# Predicted binding determinants of a minibinder against a bacterial dehydratase

## The starting interface

The target is a bacterial dehydratase, possibly one domain of a larger protein. The binder is a 71-residue minibinder. Structures and binding effects alike are computed here, and only experiments could confirm them.

Target sequence: MSKGMFFSEFKLDQEFQTGRRTVTETDVVMFAGLSGDYNPLHTDAVFAAKTPFKQRVAHGMLVSSISTGLAQTLGIFEGTTLALLEQSFRYKAPTFFGDTIYLKLSVINTKPSSKGGKGVVTFSSEIIKQDDTVVIEGQWTVLFRDN

Starting binder sequence: MTIEEQAEKAVRELFKDHDVEIDVEQDGNTVFVDAWLADDPYGVAFTFVFEFDENDKQTDKYFEFFLRRRR

A model of the two together, with the target as the first chain:
């Protein structure tokens, strides 16, 4: 049913919003094991309770990685993405265990390839939790084929 | 108030109920603030980055965490 969007279908200021996903302790434990990032802010509840955050926080990279999965559910990348060229992330606020997040993407630039048949779309990204706090801002630079 | 003083004040407010050591560095219109909790057995630095415009108005804030020893 869903087919990805071709380069020429993206327009400036076009917006996409995903469904939601709760970030869990299991996610964080598994990501620590996968990445090797055992910073005590993510893994030591006693230490974390004594910080201004007062509890453990999720890895920023875990939350960012979850957002890429949420993006896949939009369908806009299906069969038309040639490459993910670049992603940047700025960590604006903590994501706590149990927070529920979603992703917003907005088209901020489009640039056709000089060779034709494809182009680069730049999205601004926001990862937002249930209370409307933006936890991560960034940009995604994606090469799409054209029809 | 200088952009260094603005940034340090913001971080000290966040850590107001904690015994904290603060270090501030400026690079142009960007200010880096590191904070360490007293008695932290891990030596975790809470690093905040503040960006300002030409009128010394804050335009951005974001943070990083490091596991490291004190300076």
């Amino acid at each position: 049913m869903s087919k990805g969007m071709f380069f020429s279908e993206f327009k400036l200021d076009q917006e996409f919003q995903t469904g939601r996903r709760t970030v869990t302790e299991t996610d964080v434990v598994m990501f620590a094991g996968l990445s090797g990032d055992y910073n005590p802010l993510h893994t030591d509840a006693v230490f974390a309770a004594k910080t201004p955050f007062k509890q453990r926080v999720a890895h920023g990279m875990l939350v960012s990685s979850i957002s890429t999965g949420l993006a896949q559910t939009l369908g806009i990348f299906e069969g038309t993405t040639l490459a993910l060229l670049e992603q940047s992330f700025r960590y604006k606020a903590p994501t706590f265990f149990g927070d529920t997040i979603y992703l917003k993407l907005s088209v901020i630039n489009t640039k056709p390839s000089s060779k034709g048949g494809k182009g680069v779309v730049t999205f601004s990204s926001e990862i937002i939790k249930q209370d409307d706090t933006v936890v991560i801002e960034g940009q995604w630079t994606v090469l799409f084929r054209d029809n | 108030m200088t952009i260094e003083e603005q940034a340090e004040k913001a971080v000290r407010e966040l850590f107001k109920d904690h015994d904290v050591e603060i270090d501030v560095e400026q690079d142009g219109n960007t200010v880096f603030v590191d904070a360490w909790l007293a008695d932290d057995p891990y030596g975790v630095a809470f690093t905040f980055v503040f960006e300002f415009d030409e009128n010394d108005k804050q335009t951005d804030k974001y943070f990083e965490f490091f596991l490291r020893r004190r300076r």

The starting binder meets the target through one helix, a loop and a sheet. At one end, Leu14 and Phe15 on helix 1 rest against target Pro52, while His18, in the following loop, packs on Thr51 and Pro52 and hydrogen-bonds to the backbone of Lys50. In the middle, Val44, Phe46 and Phe65 cover a nonpolar patch that includes target Leu41 and Phe53. At the other end, binder strand 4 runs beside target residues 90 to 94: Phe63 pairs backbone to backbone with Tyr91, and Glu51 and Asp60 form salt bridges with Arg90, Asp60 also reaching Lys92.

## Helix 1, the adjoining loop and the charged edge

Round 1 puts histidine in place of Leu14 and glutamate in place of Phe15, the two helix residues that pack on target Pro52. The predicted effect is strongly negative, and the parent is unchanged. The model no longer places the binder confidently. A likely reason is that polar or charged groups replace nonpolar contact with proline, though the two mutations cannot be separated.

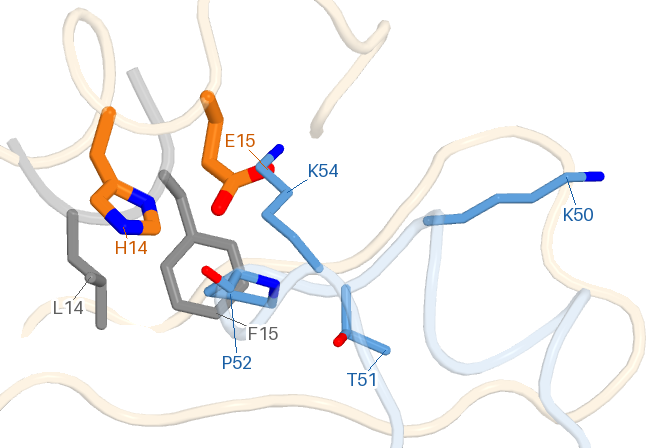
Glutamate in place of Phe15 and histidine in place of Leu14, with old side chains gray, new ones orange and target Lys50, Thr51, Pro52 and Lys54 blue. Dashes in these pictures mark polar contacts in a single prediction; some don't hold up in repeat predictions, and the text doesn't count them.

Round 2 puts tyrosine in place of Glu51 and methionine in place of Asp60. Both acids form salt bridges with target Arg90, and Asp60 also engages Lys92 while lying near the like-charged Glu137. The double mutant is expected to be a much weaker binder, so the parent stays. Its placement is uncertain too. The pair removes two negative charges facing a positive surface, which probably costs attraction.

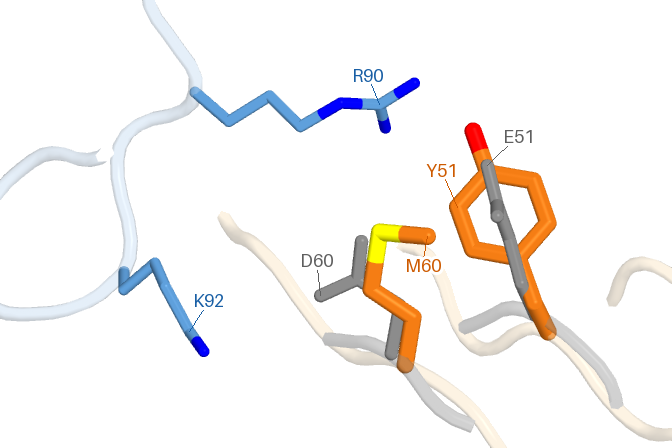
Methionine in place of Asp60 and tyrosine in place of Glu51, near target Arg90 and Lys92.

Round 3 combines phenylalanine in place of His18 with histidine in place of Phe63. His18 offers its hydrogen bond to Lys50 and packing on Thr51 and Pro52; Phe63 packs along target residues 91 to 94 beside its backbone pairing. Predicted binding is stronger, and both mutations enter the new parent. Phe18 gives up the hydrogen bond but now packs on Lys50 as well. His63 keeps the backbone pairing, loses Pro94 and adds a side-chain hydrogen bond to the backbone of Tyr91. That added polar contact may help, but the shares of the two mutations are unresolved.

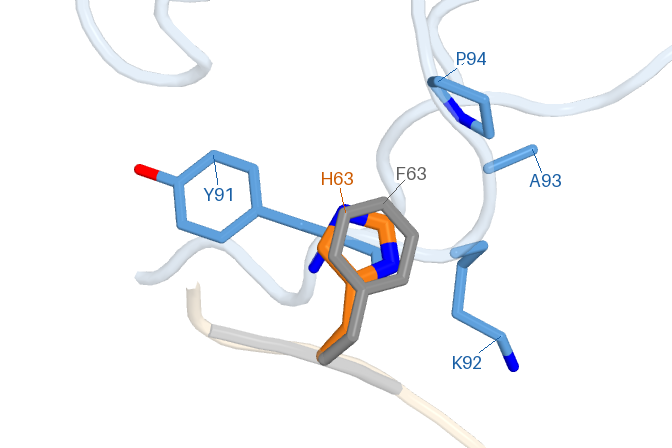
Histidine in place of Phe63, beside target Tyr91, Lys92, Ala93 and Pro94.

Round 4 tests a single mutation, asparagine in place of Phe15, which packs on target Pro52. It is strongly disfavored by the calculation, and the parent is retained. Confidence in the binding pose is lost. With nothing else changed, the drop belongs to this position; a small polar side chain probably cannot replace the ring's nonpolar contact.

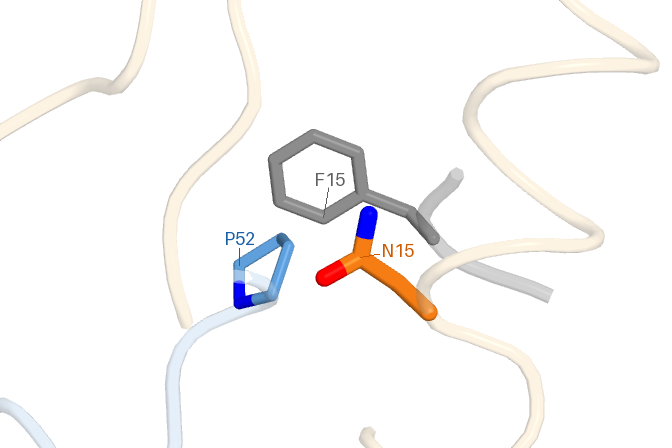
Asparagine in place of Phe15, near target Pro52.

## The nonpolar patch and its flanking strands

Round 5 brings glutamine in place of Leu14, valine in place of Phe46 and valine in place of Leu67. In the parent, these residues pack respectively on target Pro52; on Leu41, Thr51 and Phe53; and on Asn39 and Pro40. Predicted affinity is far lower, and the parent stands. No dependable interface is predicted. Smaller side chains at 46 and 67 and a polar one at 14 would all be expected to reduce nonpolar contact, but the loss cannot be divided among them.

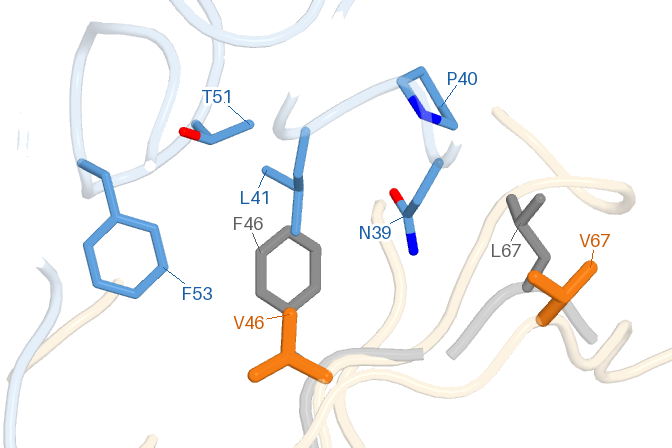
Valine in place of Phe46 and in place of Leu67, laid onto the earlier design's pose near target Asn39, Pro40, Leu41, Thr51 and Phe53.

Round 6 places glycine in place of Tyr62, a strand 4 residue whose ring packs on target Arg90. Predicted binding is much weaker, so this mutation is not kept. Glycine has only a slight contact with Tyr91 and none with Arg90. Losing the whole side chain, and its cover over the arginine, is the plausible cause.

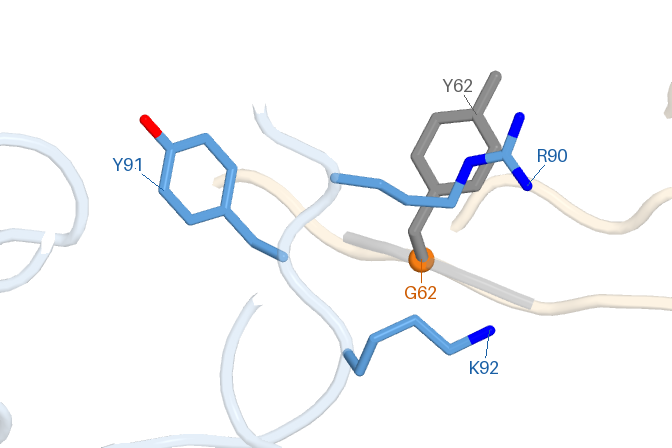
Glycine in place of Tyr62, near target Arg90, Tyr91 and Lys92.

Round 7 pairs tyrosine in place of Phe18 with histidine in place of Phe65. Phe18 packs on target Lys50, Thr51 and Pro52, and Phe65 on Leu41 and Phe53. The variant is expected to be a weaker binder, and the parent remains. Tyr18 hydrogen-bonds to the backbone of Thr51 but no longer packs on Lys50. His65 exchanges Phe53 for His42, and binder Leu67 loses Asn39. A more polar ring in the nonpolar patch may be part of the cost.

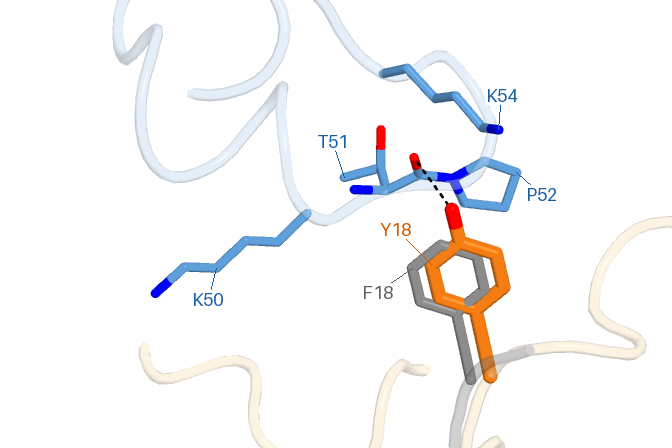
Tyrosine in place of Phe18, near target Lys50, Thr51, Pro52 and Lys54.

Round 8 introduces tyrosine in place of Leu14, which packs on target Pro52, and histidine in place of Phe18, which packs on Lys50, Thr51 and Pro52. This combination is disfavored by the calculation and is not carried forward. Tyr14 still packs on Pro52. His18 regains the hydrogen bond to the backbone of Lys50 while keeping Thr51 and Pro52. These modest changes do not clearly explain the decline.

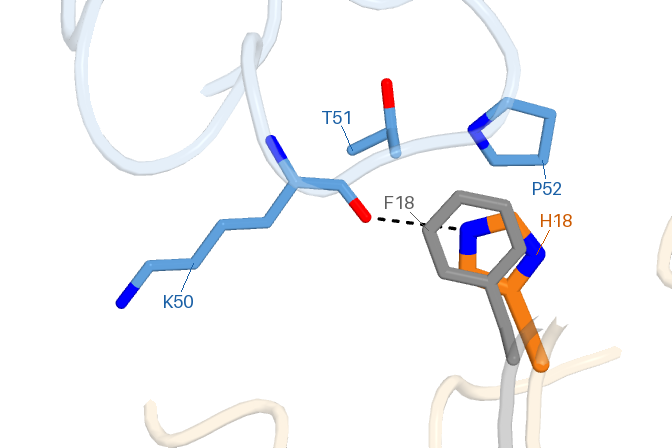
Histidine in place of Phe18, with target Lys50, Thr51 and Pro52.

Round 9 changes one residue near the binder's C-terminus: proline in place of Arg69, which has no steady contact with the target. The predicted effect is positive, and proline joins the parent. Pro69 makes no steady contact either, so the interface offers no explanation for the gain.

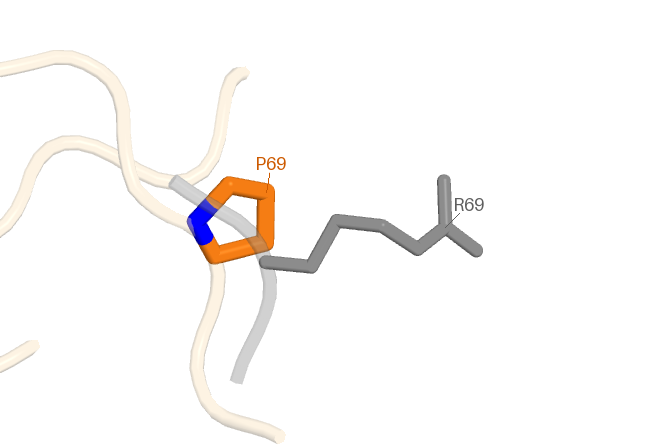
Proline in place of Arg69, with no target residue close enough to be drawn.

## The aromatic core and the loop beside it

Round 10 replaces three aromatics: leucine in place of Phe15, isoleucine in place of Phe46 and methionine in place of Phe66. Phe15 packs on target Pro52, Phe46 on Leu41, Thr51 and Phe53, and Phe66 only grazes Asn39. The triple mutant is expected to be a far weaker binder; the parent holds. Its pose cannot be assigned with confidence. All three replacements are nonpolar, so added polarity is not the issue; lost aromatic contact may be.

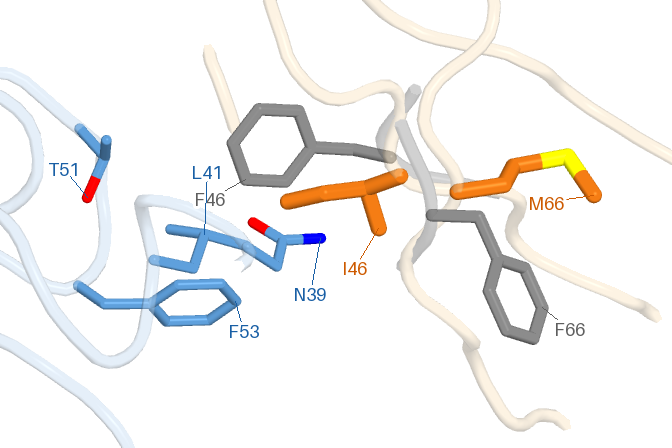
Isoleucine in place of Phe46 and methionine in place of Phe66, laid onto the earlier design's pose near target Asn39, Leu41, Thr51 and Phe53.

Round 11 combines histidine in place of Phe18, glycine in place of Asp56 and threonine in place of Leu67. Phe18 packs on target Lys50, Thr51 and Pro52; Asp56 has no steady contact; Leu67 packs on Asn39 and Pro40. Predicted affinity is lower, and none of the three is retained. His18 again hydrogen-bonds to the backbone of Lys50, and Gly56 remains without contact. Thr67 just reaches Asn39 and loses Pro40, so its shorter, more polar side chain may contribute.

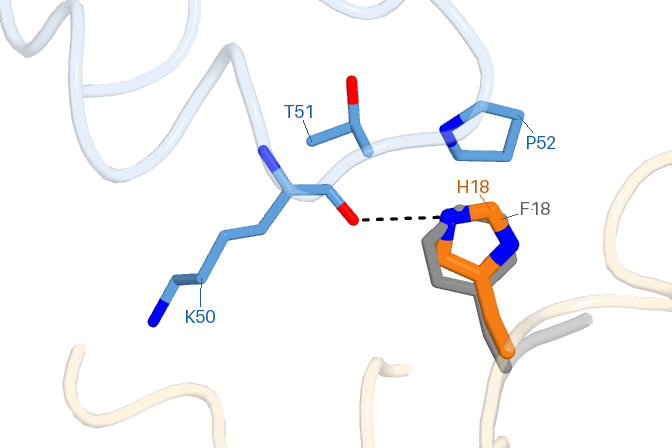
Histidine in place of Phe18, here alongside changes at 56 and 67, with target Lys50, Thr51 and Pro52.

Round 12 sets leucine in place of Phe18, phenylalanine in place of Leu37 and tyrosine in place of Phe46. Phe18 packs on target Lys50, Thr51 and Pro52, Leu37 on Thr51, and Phe46 on Leu41, Thr51 and Phe53. The calculation strongly disfavors the set, leaving the parent as it was. The predicted arrangement is unreliable. Tyrosine brings a polar group to a mostly nonpolar site, one possible penalty among three untested separately.

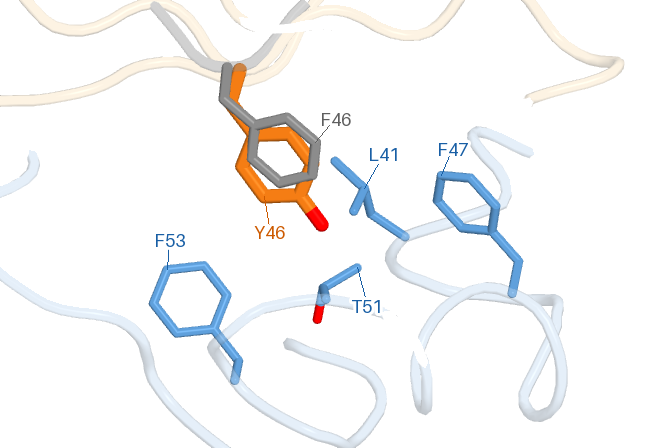
Tyrosine in place of Phe46, near target Leu41, Phe47, Thr51 and Phe53.

Round 13 puts threonine in place of Phe18, glutamine in place of Tyr62 and methionine in place of His63. The parent residues pack on the Lys50 to Pro52 stretch, on Arg90, and on Tyr91 to Ala93, where His63 also hydrogen-bonds. Predicted binding is much weaker, and the parent persists. No trustworthy pose emerges. Loss of the rings at 62 and 63 is a reasonable suspect, but the mutations are not isolated.

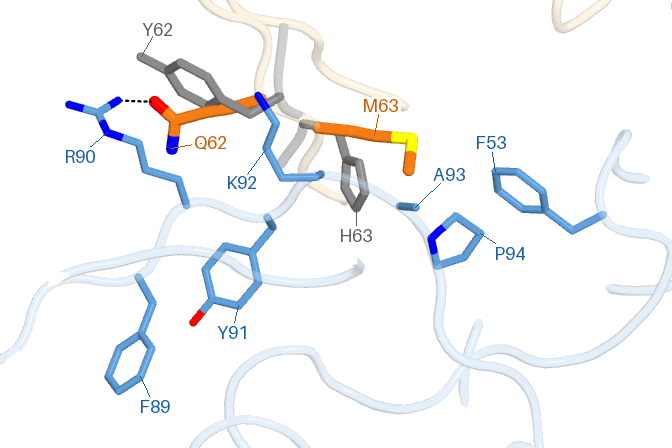
Methionine in place of His63 and glutamine in place of Tyr62, near target Phe53, Phe89, Arg90, Tyr91, Lys92, Ala93 and Pro94.

## The Lys50 corner and the Arg90 edge

Round 14 offers asparagine in place of Phe18, isoleucine in place of Val49 and isoleucine in place of Leu67. Phe18 packs on target Lys50, Thr51 and Pro52, Val49 has no steady contact, and Leu67 packs on Asn39 and Pro40. Predicted affinity is higher, and all three mutations join the parent. Asn18 trades packing for a side-chain hydrogen bond to the backbone of Lys50. Ile67 keeps its partners, Ile49 still touches nothing steadily, and binder Leu37 now packs on Lys50. The small polar residue may suit this corner, but its effect is not isolated.

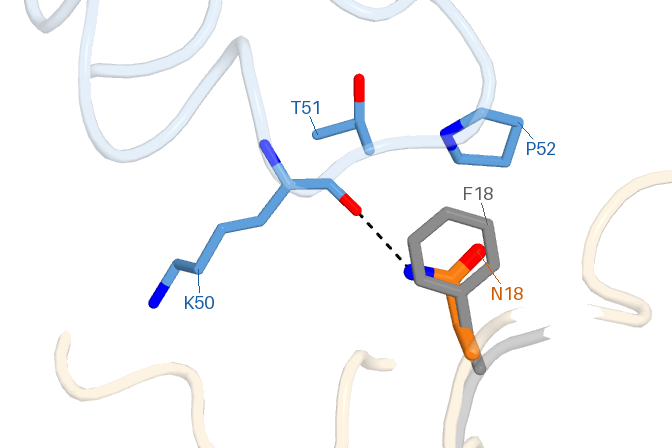
Asparagine in place of Phe18, with target Lys50, Thr51 and Pro52.

Round 15 returns histidine in place of Asn18 and phenylalanine in place of His63, and adds glycine in place of Phe66. Asn18 hydrogen-bonds to the backbone of target Lys50, His63 bonds and packs along Tyr91 to Ala93, and Phe66 grazes Asn39. The predicted effect is strongly negative; the parent is kept. His18 retains the hydrogen bond and adds packing on Thr51 and Pro52. Phe63 regains Pro94 but loses its side-chain hydrogen bond, while Leu37 loses Lys50 and Ile67 loses Pro40. Those losses may matter, yet they hardly account for so large a drop.

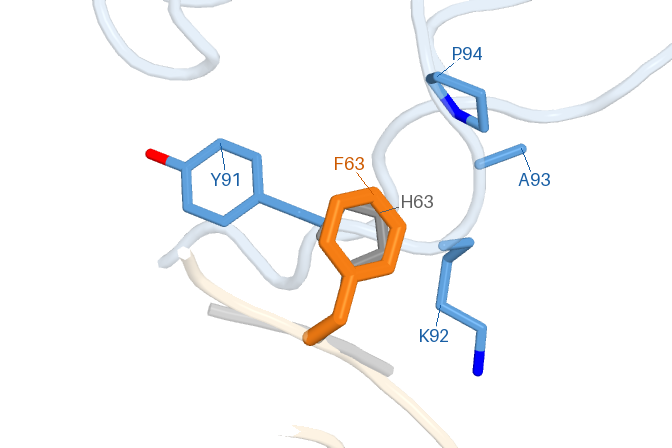
Phenylalanine in place of His63, beside target Tyr91, Lys92, Ala93 and Pro94.

Round 16 pairs tryptophan in place of Leu37 with isoleucine in place of Lys61. Leu37 packs on target Phe47, Lys50 and Thr51; Lys61 uses its backbone to hydrogen-bond with Lys92. The variant is expected to be a much weaker binder, so neither mutation survives. The binder's placement becomes uncertain. Tryptophan is much larger than leucine and may crowd its site, but the contribution of position 61 is unknown.

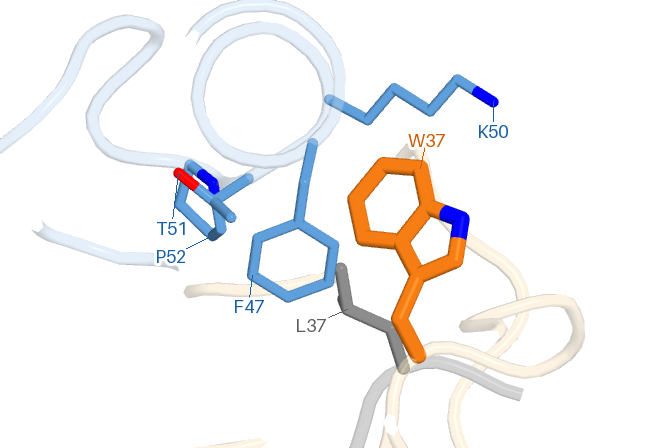
Tryptophan in place of Leu37, near target Phe47, Lys50, Thr51 and Pro52.

Round 17 makes one mutation, arginine in place of Glu51, which in this parent only lightly touches target Arg90. Predicted affinity is far lower, and glutamate remains. Arg51 sits close to Arg90 with the same charge, so repulsion is the likely reason, even though binder Val44 gains contact with Leu41.

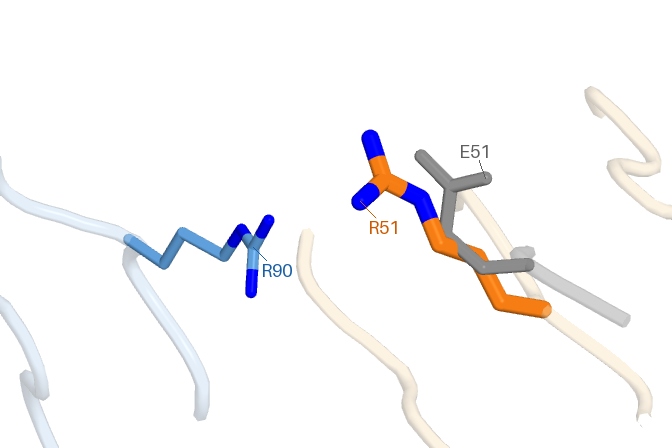
Arginine in place of Glu51, near target Arg90.

## The final design

The best design is the parent established in round 14. It differs from the start by Asn18, Ile49, His63, Ile67 and Pro69, and its predicted binding is far stronger.

Final binder sequence: MTIEEQAEKAVRELFKDNDVEIDVEQDGNTVFVDAWLADDPYGVAFTFIFEFDENDKQTDKYHEFFIRPRR

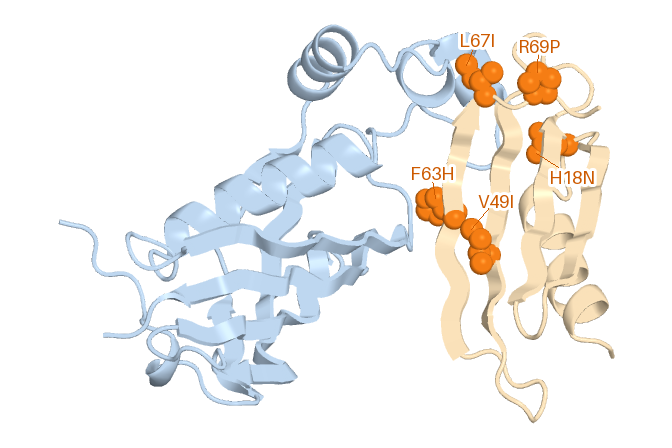
The whole final complex, with the target pale blue, the binder pale orange and the side chains that differ from the start shown as orange spheres.

## What this target wants from a binder

The predictions favor a nonpolar, aromatic anchor against target Pro52. Phe15 is the clearest case: asparagine alone is enough for a large predicted loss. Leu14 shares that surface, but its replacements were tested only in combinations.

Around target Leu41 and Phe53, the predictions favor keeping Phe46 and Phe65. Valine, isoleucine and tyrosine at 46, and histidine at 65, all appear in weaker variants, though never alone. Nearby, leucine or isoleucine at 67 keeps contact with Asn39 and Pro40, while the sets with valine or threonine fare worse.

Along the strand edge, Tyr62 should stay to cover Arg90, since glycine alone is heavily penalized. Histidine at 63 can add a hydrogen bond to the backbone of Tyr91, a promising but unisolated feature. Acidic residues suit the Arg90 and Lys92 side: Asp60 keeps its salt bridges in the final design, and a positive charge at 51 is best avoided.

Beside Lys50, asparagine at 18 belongs to the best design, but a hydrogen bond there is no guarantee, because histidine makes one too in weaker combinations. Leucine at 37 fits, and a much bulkier side chain is a risk. Proline at 69 is favored for reasons the contacts do not reveal.